# Fitting an antibody to a PBECR4 domain

An asparagine sits in a loop of our target, a PBECR4 domain-containing protein from *Ligilactobacillus salivarius*, hydrogen-bonded to the starting antibody's first heavy-chain loop. Around it, charged residues mix with hydrophobic ones. All structures and outcomes here are a prediction model's view of the interface, not laboratory measurements.

Target: MAISKIDFDKLKKGFELYDNYFKNYEYTYLYRVGNEDKTLVVRFSKANFQHLTGLSYYRGPKKFYEDLADNRIDINNLNYDKNGFSRLKLSVIENLEMLIGDMARVSESGKFRHLSYDSLIRSNKAILAIACKGLKSFSIPISLLALRQEKIHITAYNVLEIKRQNLITKKIEKLK

Starting antibody Fv: VH: EVQLQQSGTVLARPGTSVKMSCKASGYKFTHYNMHWVKQRPGQGLEWIGSINPRKGITNYKQKFKGKAKLTAVTSASTAYMEVNSLTNEDSAVYYCTRLGLLPDLDYWGQGTLVTVSA VL: DIQMTQTTSSLSASLGDRVTIGCRASQDISRHLNWYQQKPDGAVRLLIYYASSLESGVPSRFSGSGSGTHFSLTISNLEQEDIGTYFCHQGFGRVYTFGSGTKLEIK

Here is the predicted structure of the unmutated complex.
Amino acid sequence: MAISKIDFDKLKKGFELYDNYFKNYEYTYLYRVGNEDKTLVVRFSKANFQHLTGLSYYRGPKKFYEDLADNRIDINNLNYDKNGFSRLKLSVIENLEMLIGDMARVSESGKFRHLSYDSLIRSNKAILAIACKGLKSFSIPISLLALRQEKIHITAYNVLEIKRQNLITKKIEKLK
Amino acid sequence: EVQLQQSGTVLARPGTSVKMSCKASGYKFTHYNMHWVKQRPGQGLEWIGSINPRKGITNYKQKFKGKAKLTAVTSASTAYMEVNSLTNEDSAVYYCTRLGLLPDLDYWGQGTLVTVSA
Amino acid sequence: DIQMTQTTSSLSASLGDRVTIGCRASQDISRHLNWYQQKPDGAVRLLIYYASSLESGVPSRFSGSGSGTHFSLTISNLEQEDIGTYFCHQGFGRVYTFGSGTKLEIK
């Protein structure tokens, strides 16, 4: 089923947040488990965005991003998944900001349905989360979870510090 | 409700410039490209160009490169077109129109009449 | 640039008639062809998108067909309010183009 115009507007709001604050950034979250300080390092790319929406697009993840950026999406080529999870992701995607500020929390490995993840960034009021898969030196986002709508309960740790590095300019900012 | 409200009629002398506006309401201005179309008296519709209001990136039909300049002010949800070095051939109604998702020009302004005369 | 050709510049028909307006593209544009109505007062509205899909609020007596290079707009059971000029438009390329228009008059 093609995406509705209402849900497309939610998608575009989420896209603009991602393009401004996530794409081409490496985020480092410092968090504490018991008496031990730990870090989560996540990189966000153009290609990761489609997975956060759950939508299918015939030109693939990179072209999905570029066509959104150019305001040239044909809505008939943009489809919900057959299980309805993309509708849920779109209902929370405009809240992505919560994952890079004072509301951010981090969780370690877990499972939900068929999704296994190595780490997770969660909002403090359990509205949304980004599940991540670990690579050798950093993690990448693999899914967006609408925590309340999917009735997902994830224990999360307080984040002590958030830094981000623009991977193009190399500029580093401390956000928390 | 989506609306595109264009600025009023312009009477201009040859060799001058005109800058007209298109104020958008009822939708998120940055989510859609704005297009501009020319119609001379008794003639058909001629595409001028487009602007991505978020990025400021423009595309023009070749004959309008250097003749028309498209800009946008996102805080005011307003697109602008300036037409320079006016001649009688620039006397026309100019429309702004939004590129929709199909991809279609789904909402149109009421038009701005520009008359160029000595 | 993709050229759009409407060979009929005007046509005259009676109320209740069925009329067909043709449009041809200079290259294959798949189904990326739209139809617009311009009323005598200058107001322009979208009628048909993606060659054959009816825009919301447009009467079902309007229909579109075609793919590739040959397209048509059909108006069945012609009504007085259908007076105006009909333009085809291609949204396939990065430079957009319109047909020259077909003016519809009712006797």

H: and L: mark the antibody's heavy and light chains, and target residues have no prefix. Numbering is sequential along each chain. Each variant is built on the running best, initially the starting antibody, and its swaps are kept only if it does better.

## Around the Asn71 loop

The variant with H:threonine 30 to arginine and L:arginine 94 to threonine should bind far less tightly than the starting design. H:Thr30 originally hydrogen-bonds to Glu16 and, through its backbone, Asn71, while L:Arg94 sits near the like-charged Arg72. The variant cannot be placed reliably on the target, so its contacts offer no explanation.

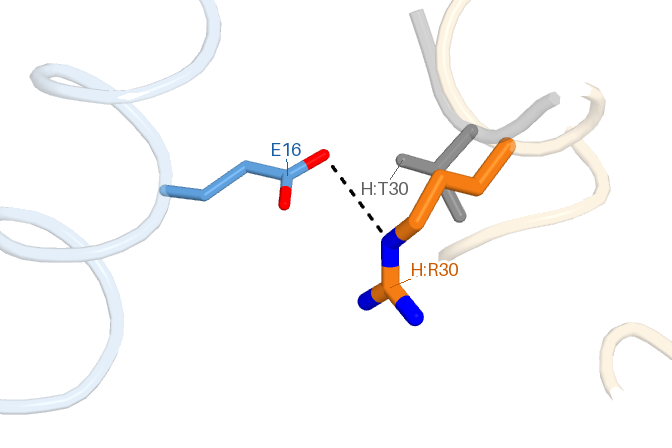
H:threonine 30 to arginine beside Glu16, with the old side chain gray, the new one orange and the target blue. These views use one predicted model apiece and draw its polar contacts as dashes; the description keeps to bonds found in a majority of the models.

Swapping L:tyrosine 49 to leucine likely leaves complex formation about unchanged. Neither side chain at this framework position keeps steady contact with the target. H:Pro103 loses its packing against Asp74, apparently at little cost, and the tyrosine stays.

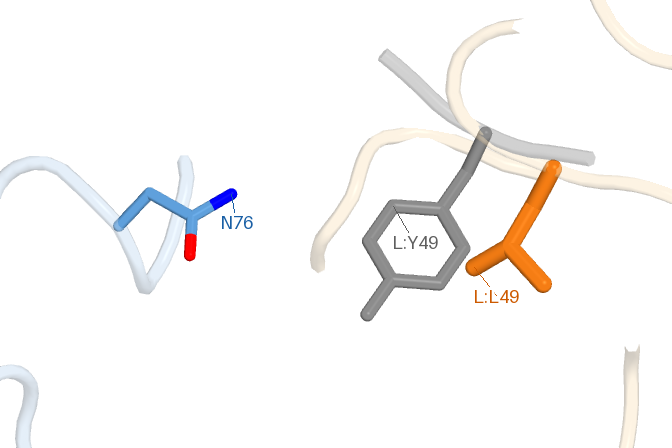
L:tyrosine 49 to leucine, shown with Asn76.

With H:leucine 102 to serine, predicted binding is judged better than the running best's. This CDR-H3 position trades packing against Ile75 for a backbone hydrogen bond to Asn76, and L:Tyr50 comes to rest on Asn76 too. A smaller side chain may let the loop settle more comfortably. The serine is carried forward.

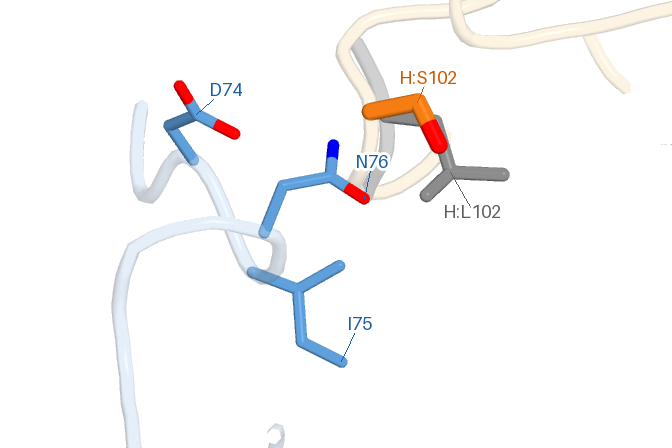
H:leucine 102 to serine beside Asp74, Ile75 and Asn76.

The variant pairing H:histidine 31 to serine with H:asparagine 33 to histidine is predicted to bind worse. In CDR-H1, H:Ser31 gives up packing against Lys12 and only grazes Glu16 and Asn71. H:His33 still bonds to Asp70's backbone but lets go of Asn71, and H:Thr30 loses its bond to Glu16. A new salt bridge from H:Lys28 to Glu16 apparently cannot compensate.

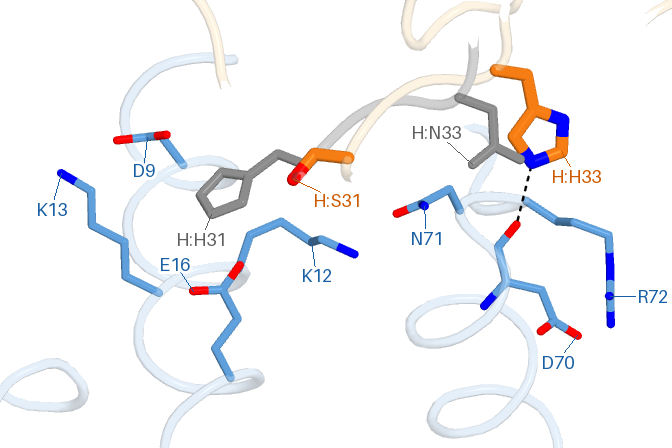
H:histidine 31 to serine and H:asparagine 33 to histidine, with Lys12, Glu16, Asp70 and Asn71.

## The Phe8–Ile75 patch and the acidic helix face

Combining H:asparagine 33 to glutamine with H:leucine 101 to glutamine should weaken binding. H:Gln33 still reaches Asp70 and Asn71 but loses the hydrogen bond to Asn71, perhaps because it is longer. H:Gln101 keeps leucine's packing against Phe8 and Ile75 and its backbone bond to Ile75, but puts a polar amide on a hydrophobic patch. Either swap could be responsible.

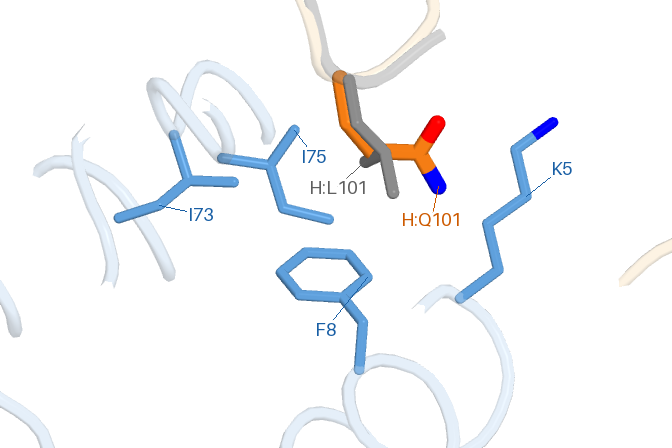
H:leucine 101 to glutamine among Lys5, Phe8, Ile73 and Ile75.

Together, H:leucine 101 to tyrosine, H:serine 102 to asparagine and L:tyrosine 50 to phenylalanine likely disfavor complex formation. H:Tyr101 keeps leucine's contacts and extends to Lys5 and Asp9, hydrogen-bonding to the latter. The other two positions still engage Asn76. The contacts grow, so they do not explain the decline.

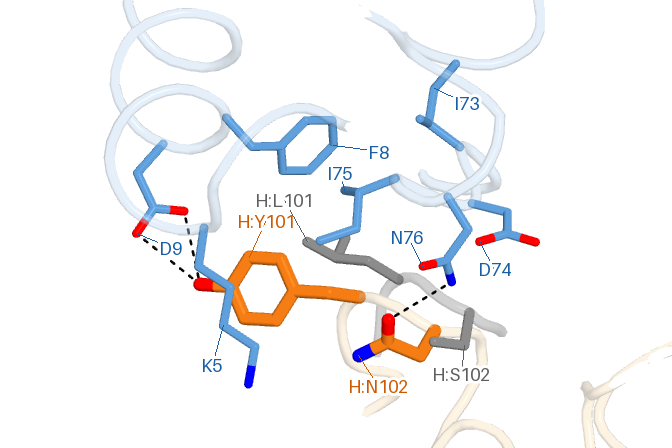
H:leucine 101 to tyrosine and H:serine 102 to asparagine, with Lys5, Phe8, Asp9, Ile75 and Asn76.

For H:arginine 54 to glutamine, L:glutamate 55 to threonine and L:glycine 93 to arginine, computed binding comes out far worse. In CDR-H2, H:Arg54 lies against Glu16, forms a salt bridge with Asp19 and hydrogen-bonds to Asn20. Glutamine merely brushes Glu16, and the antibody shifts on the target. Neither light-chain position has much contact to lose, making H:Gln54 the likeliest cause, though it is not tested alone.

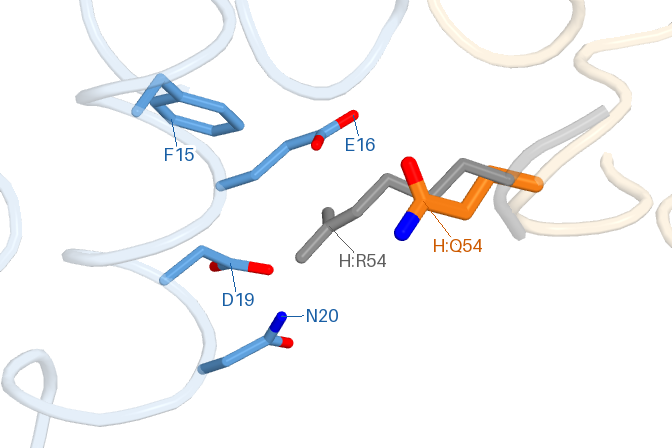
H:arginine 54 to glutamine facing Phe15, Glu16, Asp19 and Asn20.

The variant with H:leucine 101 to tyrosine and L:tyrosine 50 to tryptophan is expected to bind far worse. Both positions keep their partners, and H:Tyr101 adds Lys5. Elsewhere, H:Arg54 loses its packing against Glu16 and its bond to Asn20. The larger rings may disturb the fit at a distance.

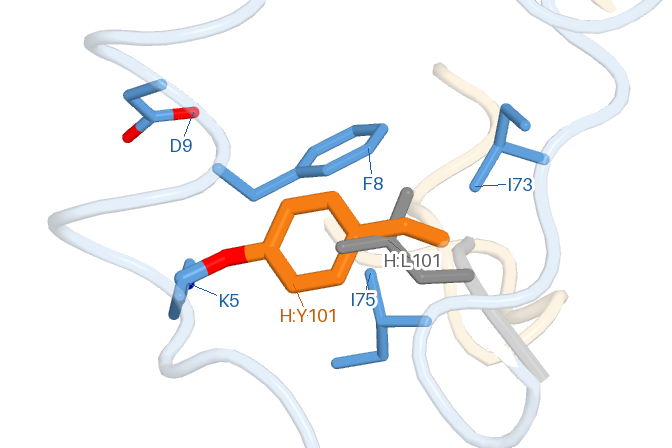
H:leucine 101 to tyrosine near Lys5, Phe8, Asp9 and Ile75.

## CDR-H1 and CDR-H2 between helix and loop

The H:histidine 31 to phenylalanine variant should bind more tightly than the running best. Histidine rests on Lys12 alone, whereas phenylalanine spreads across Asp9, Lys12, Lys13 and Glu16. Charged side chains have hydrocarbon stems, which probably make a good bed for a nonpolar ring. H:Ser102 loses its backbone bond to Asn76, but the swap is kept.

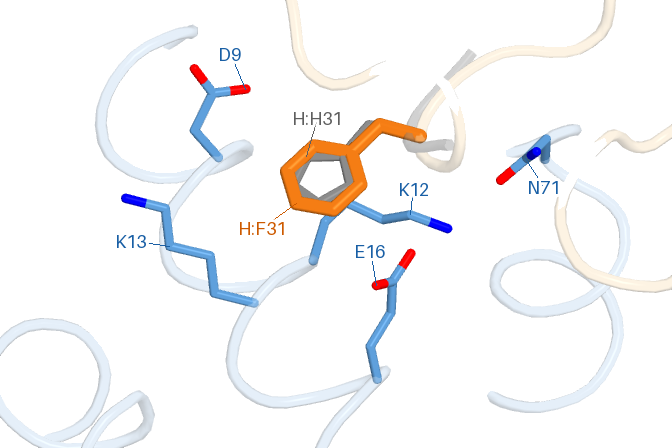
H:histidine 31 to phenylalanine beside Asp9, Lys12, Lys13 and Glu16.

Swapping H:lysine 55 to leucine likely disfavors complex formation strongly. The lysine only skims Ala69, yet with leucine the model finds no dependable arrangement of the complex. Direct contacts do not account for this, though positive charge may matter near an acidic surface.

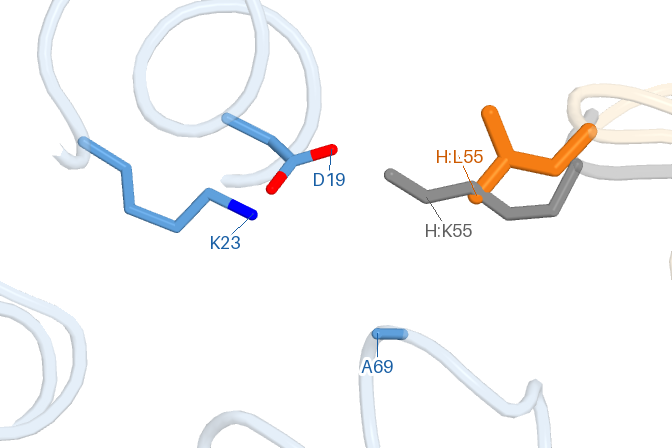
H:lysine 55 to leucine, laid onto the earlier design's pose, with Asp19, Lys23 and Ala69.

With H:asparagine 52 to tyrosine, H:arginine 54 to tyrosine and L:tyrosine 50 to phenylalanine, modelled binding is judged worse. H:Tyr52 exchanges a bond to Ala69's backbone for one to Lys12 and lies along Ala69, Asp70 and Asn71. Meanwhile, H:Thr30 and H:Asn33 lose their bonds to Asn71 and Asp70, respectively. H:Tyr54 gives up salt bridges to Glu16 and Asp19 but reaches Phe15 and hydrogen-bonds to Asp19 and Asn20. L:Phe50 stays against Asn76. This variant alone cannot separate the effects.

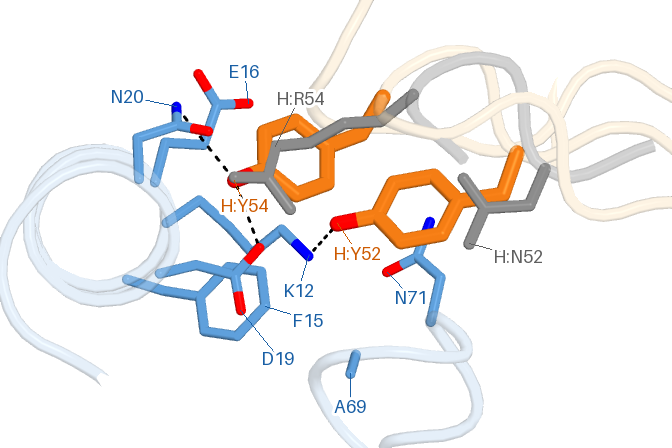
H:asparagine 52 to tyrosine and H:arginine 54 to tyrosine, with Lys12, Phe15, Asp19, Ala69 and Asn71.

## From Phe8 across to Asp70

The variant with H:leucine 101 to phenylalanine and H:serine 102 to aspartate is predicted to bind far worse. H:Phe101 retains leucine's contacts, and H:Asp102 turns a faint touch on Asn76 into a hydrogen bond. However, H:Thr30, H:Phe31 and H:Arg54 each lose a contact with Glu16. The ring's bulk, or a negative charge near Asp74, could be the cause.

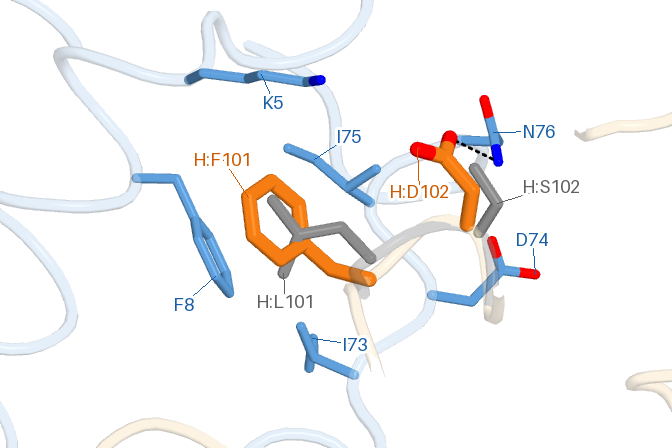
H:leucine 101 to phenylalanine and H:serine 102 to aspartate, with Phe8, Asp74, Ile75 and Asn76.

The H:tyrosine 32 to tryptophan variant should bind far less tightly. Tyrosine lightly touches Asp9 and Asn71, and tryptophan only Asn71. H:Lys28 gains a salt bridge to Glu16, while H:Thr30 loses its bond and H:Arg54 its packing there. This suggests that the tyrosine helps position its neighbors.

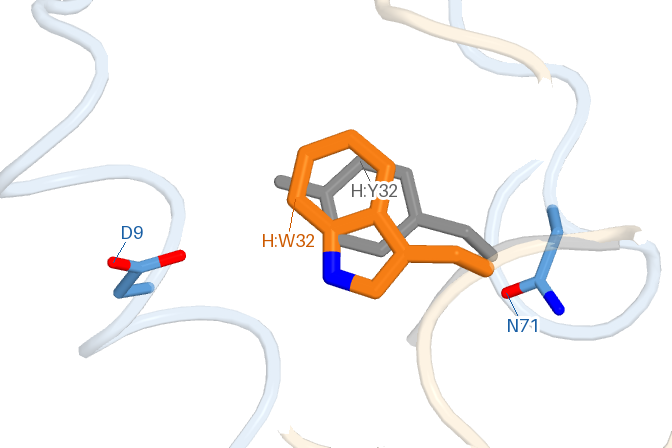
H:tyrosine 32 to tryptophan near Asp9 and Asn71.

On its own, H:asparagine 52 to tyrosine likely works strongly against complex formation. The bond to Ala69's backbone gives way to packing against Asp70 and Asn71. Despite gains nearby, H:Thr30 and H:Asn33 again lose their bonds to Asn71 and Asp70. A large ring seems to disrupt a network that suits a small amide.

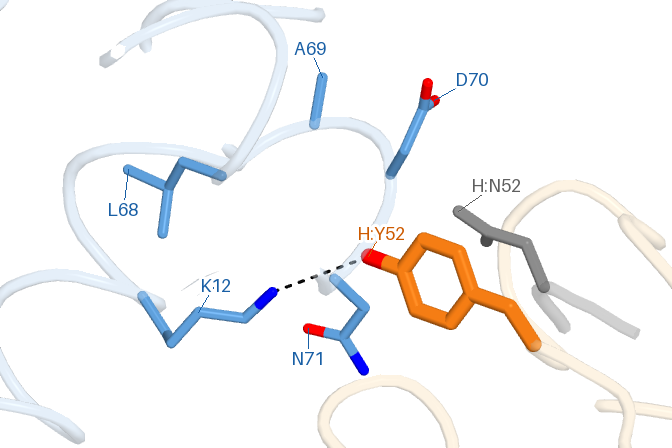
H:asparagine 52 to tyrosine beside Lys12, Ala69, Asp70 and Asn71.

## The flanks at Phe15, Arg72 and Lys5

For H:arginine 54 to tyrosine with H:proline 103 to tyrosine, predicted binding comes out better. H:Tyr54 replaces arginine's salt bridges and Asn20 bond with a ring lying across Phe15, Glu16 and Asp19, hydrogen-bonded to Asp19. Where proline has no lasting contact, H:Tyr103 covers Arg72, Ile73 and Asp74 and bonds to Arg72's backbone. Either ring or both may supply the gain, and both are carried forward.

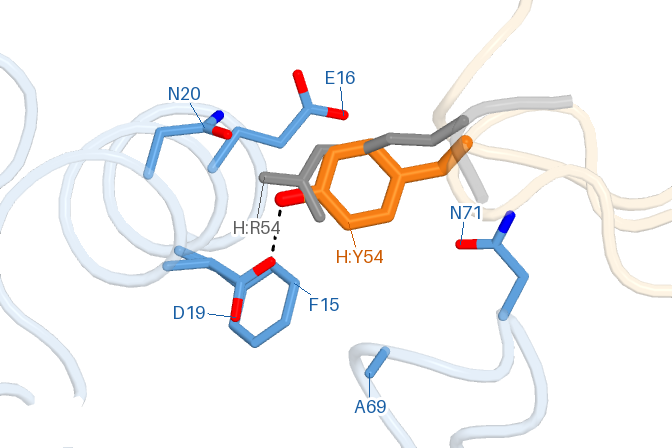
H:arginine 54 to tyrosine facing Phe15, Glu16, Asp19 and Asn20.

The variant with H:lysine 28 to threonine, H:leucine 101 to histidine and L:glycine 93 to serine is expected to bind better. H:His101 preserves leucine's contacts and adds Lys5. H:Thr28, like the lysine, has no steady partner, and L:Ser93, like the glycine, only grazes Arg72. Elsewhere, H:Tyr32 engages Phe8 and Asp9, and H:Asn52 bonds to Asp70's backbone, though H:Tyr103 loses its hydrogen bond. No single swap can claim the credit, and all three stay.

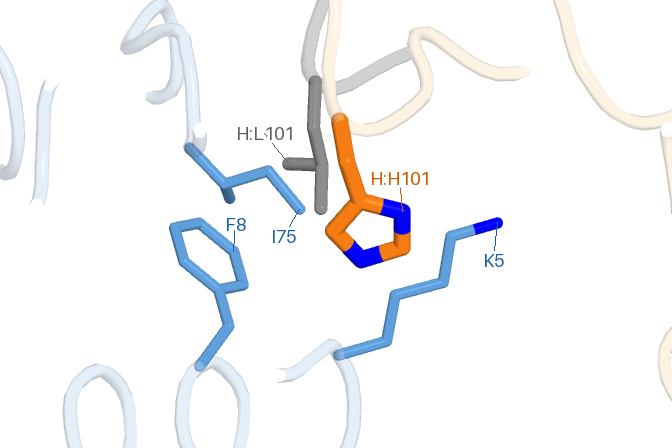
H:leucine 101 to histidine beside Lys5, Phe8 and Ile75.

## The whole interface

That last variant is the overall best, predicted to bind far better than the start. It carries H:Thr28, H:Phe31, H:Tyr54, H:His101, H:Ser102, H:Tyr103 and L:Ser93.

Final antibody Fv: VH: EVQLQQSGTVLARPGTSVKMSCKASGYTFTFYNMHWVKQRPGQGLEWIGSINPYKGITNYKQKFKGKAKLTAVTSASTAYMEVNSLTNEDSAVYYCTRLGHSYDLDYWGQGTLVTVSA VL: DIQMTQTTSSLSASLGDRVTIGCRASQDISRHLNWYQQKPDGAVRLLIYYASSLESGVPSRFSGSGSGTHFSLTISNLEQEDIGTYFCHQGFSRVYTFGSGTKLEIK

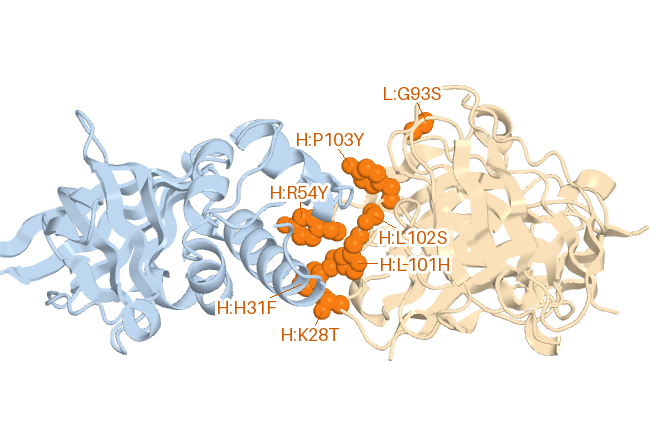
The final complex, with the target pale blue, the antibody pale orange and side chains that differ from the start as orange spheres.

The predictions favor a center of small polar side chains, with H:Thr30, H:Asn33 and H:Asn52 hydrogen-bonding to Glu16 and the stretch from Ala69 to Asn71. Around it they favor rings: most clearly H:Phe31 on the helix, and H:Tyr54 and H:Tyr103 as a pair.

In CDR-H3, serine is preferred to leucine beside Asn76. Heavy position 101 holds Phe8 and Ile75, and leucine or histidine appears there in the favored designs. Glutamine, phenylalanine and tyrosine appear only in poorer ones, always with other swaps. The light chain adds support at Lys5, Asp70, Arg72 and Asn76.

The predictions argue against tyrosine in place of H:Asn52, tryptophan in place of H:Tyr32, and leucine in place of H:Lys55, which ends in a salt bridge with Asp70. They also warn against adding contacts at the cost of the central hydrogen bonds.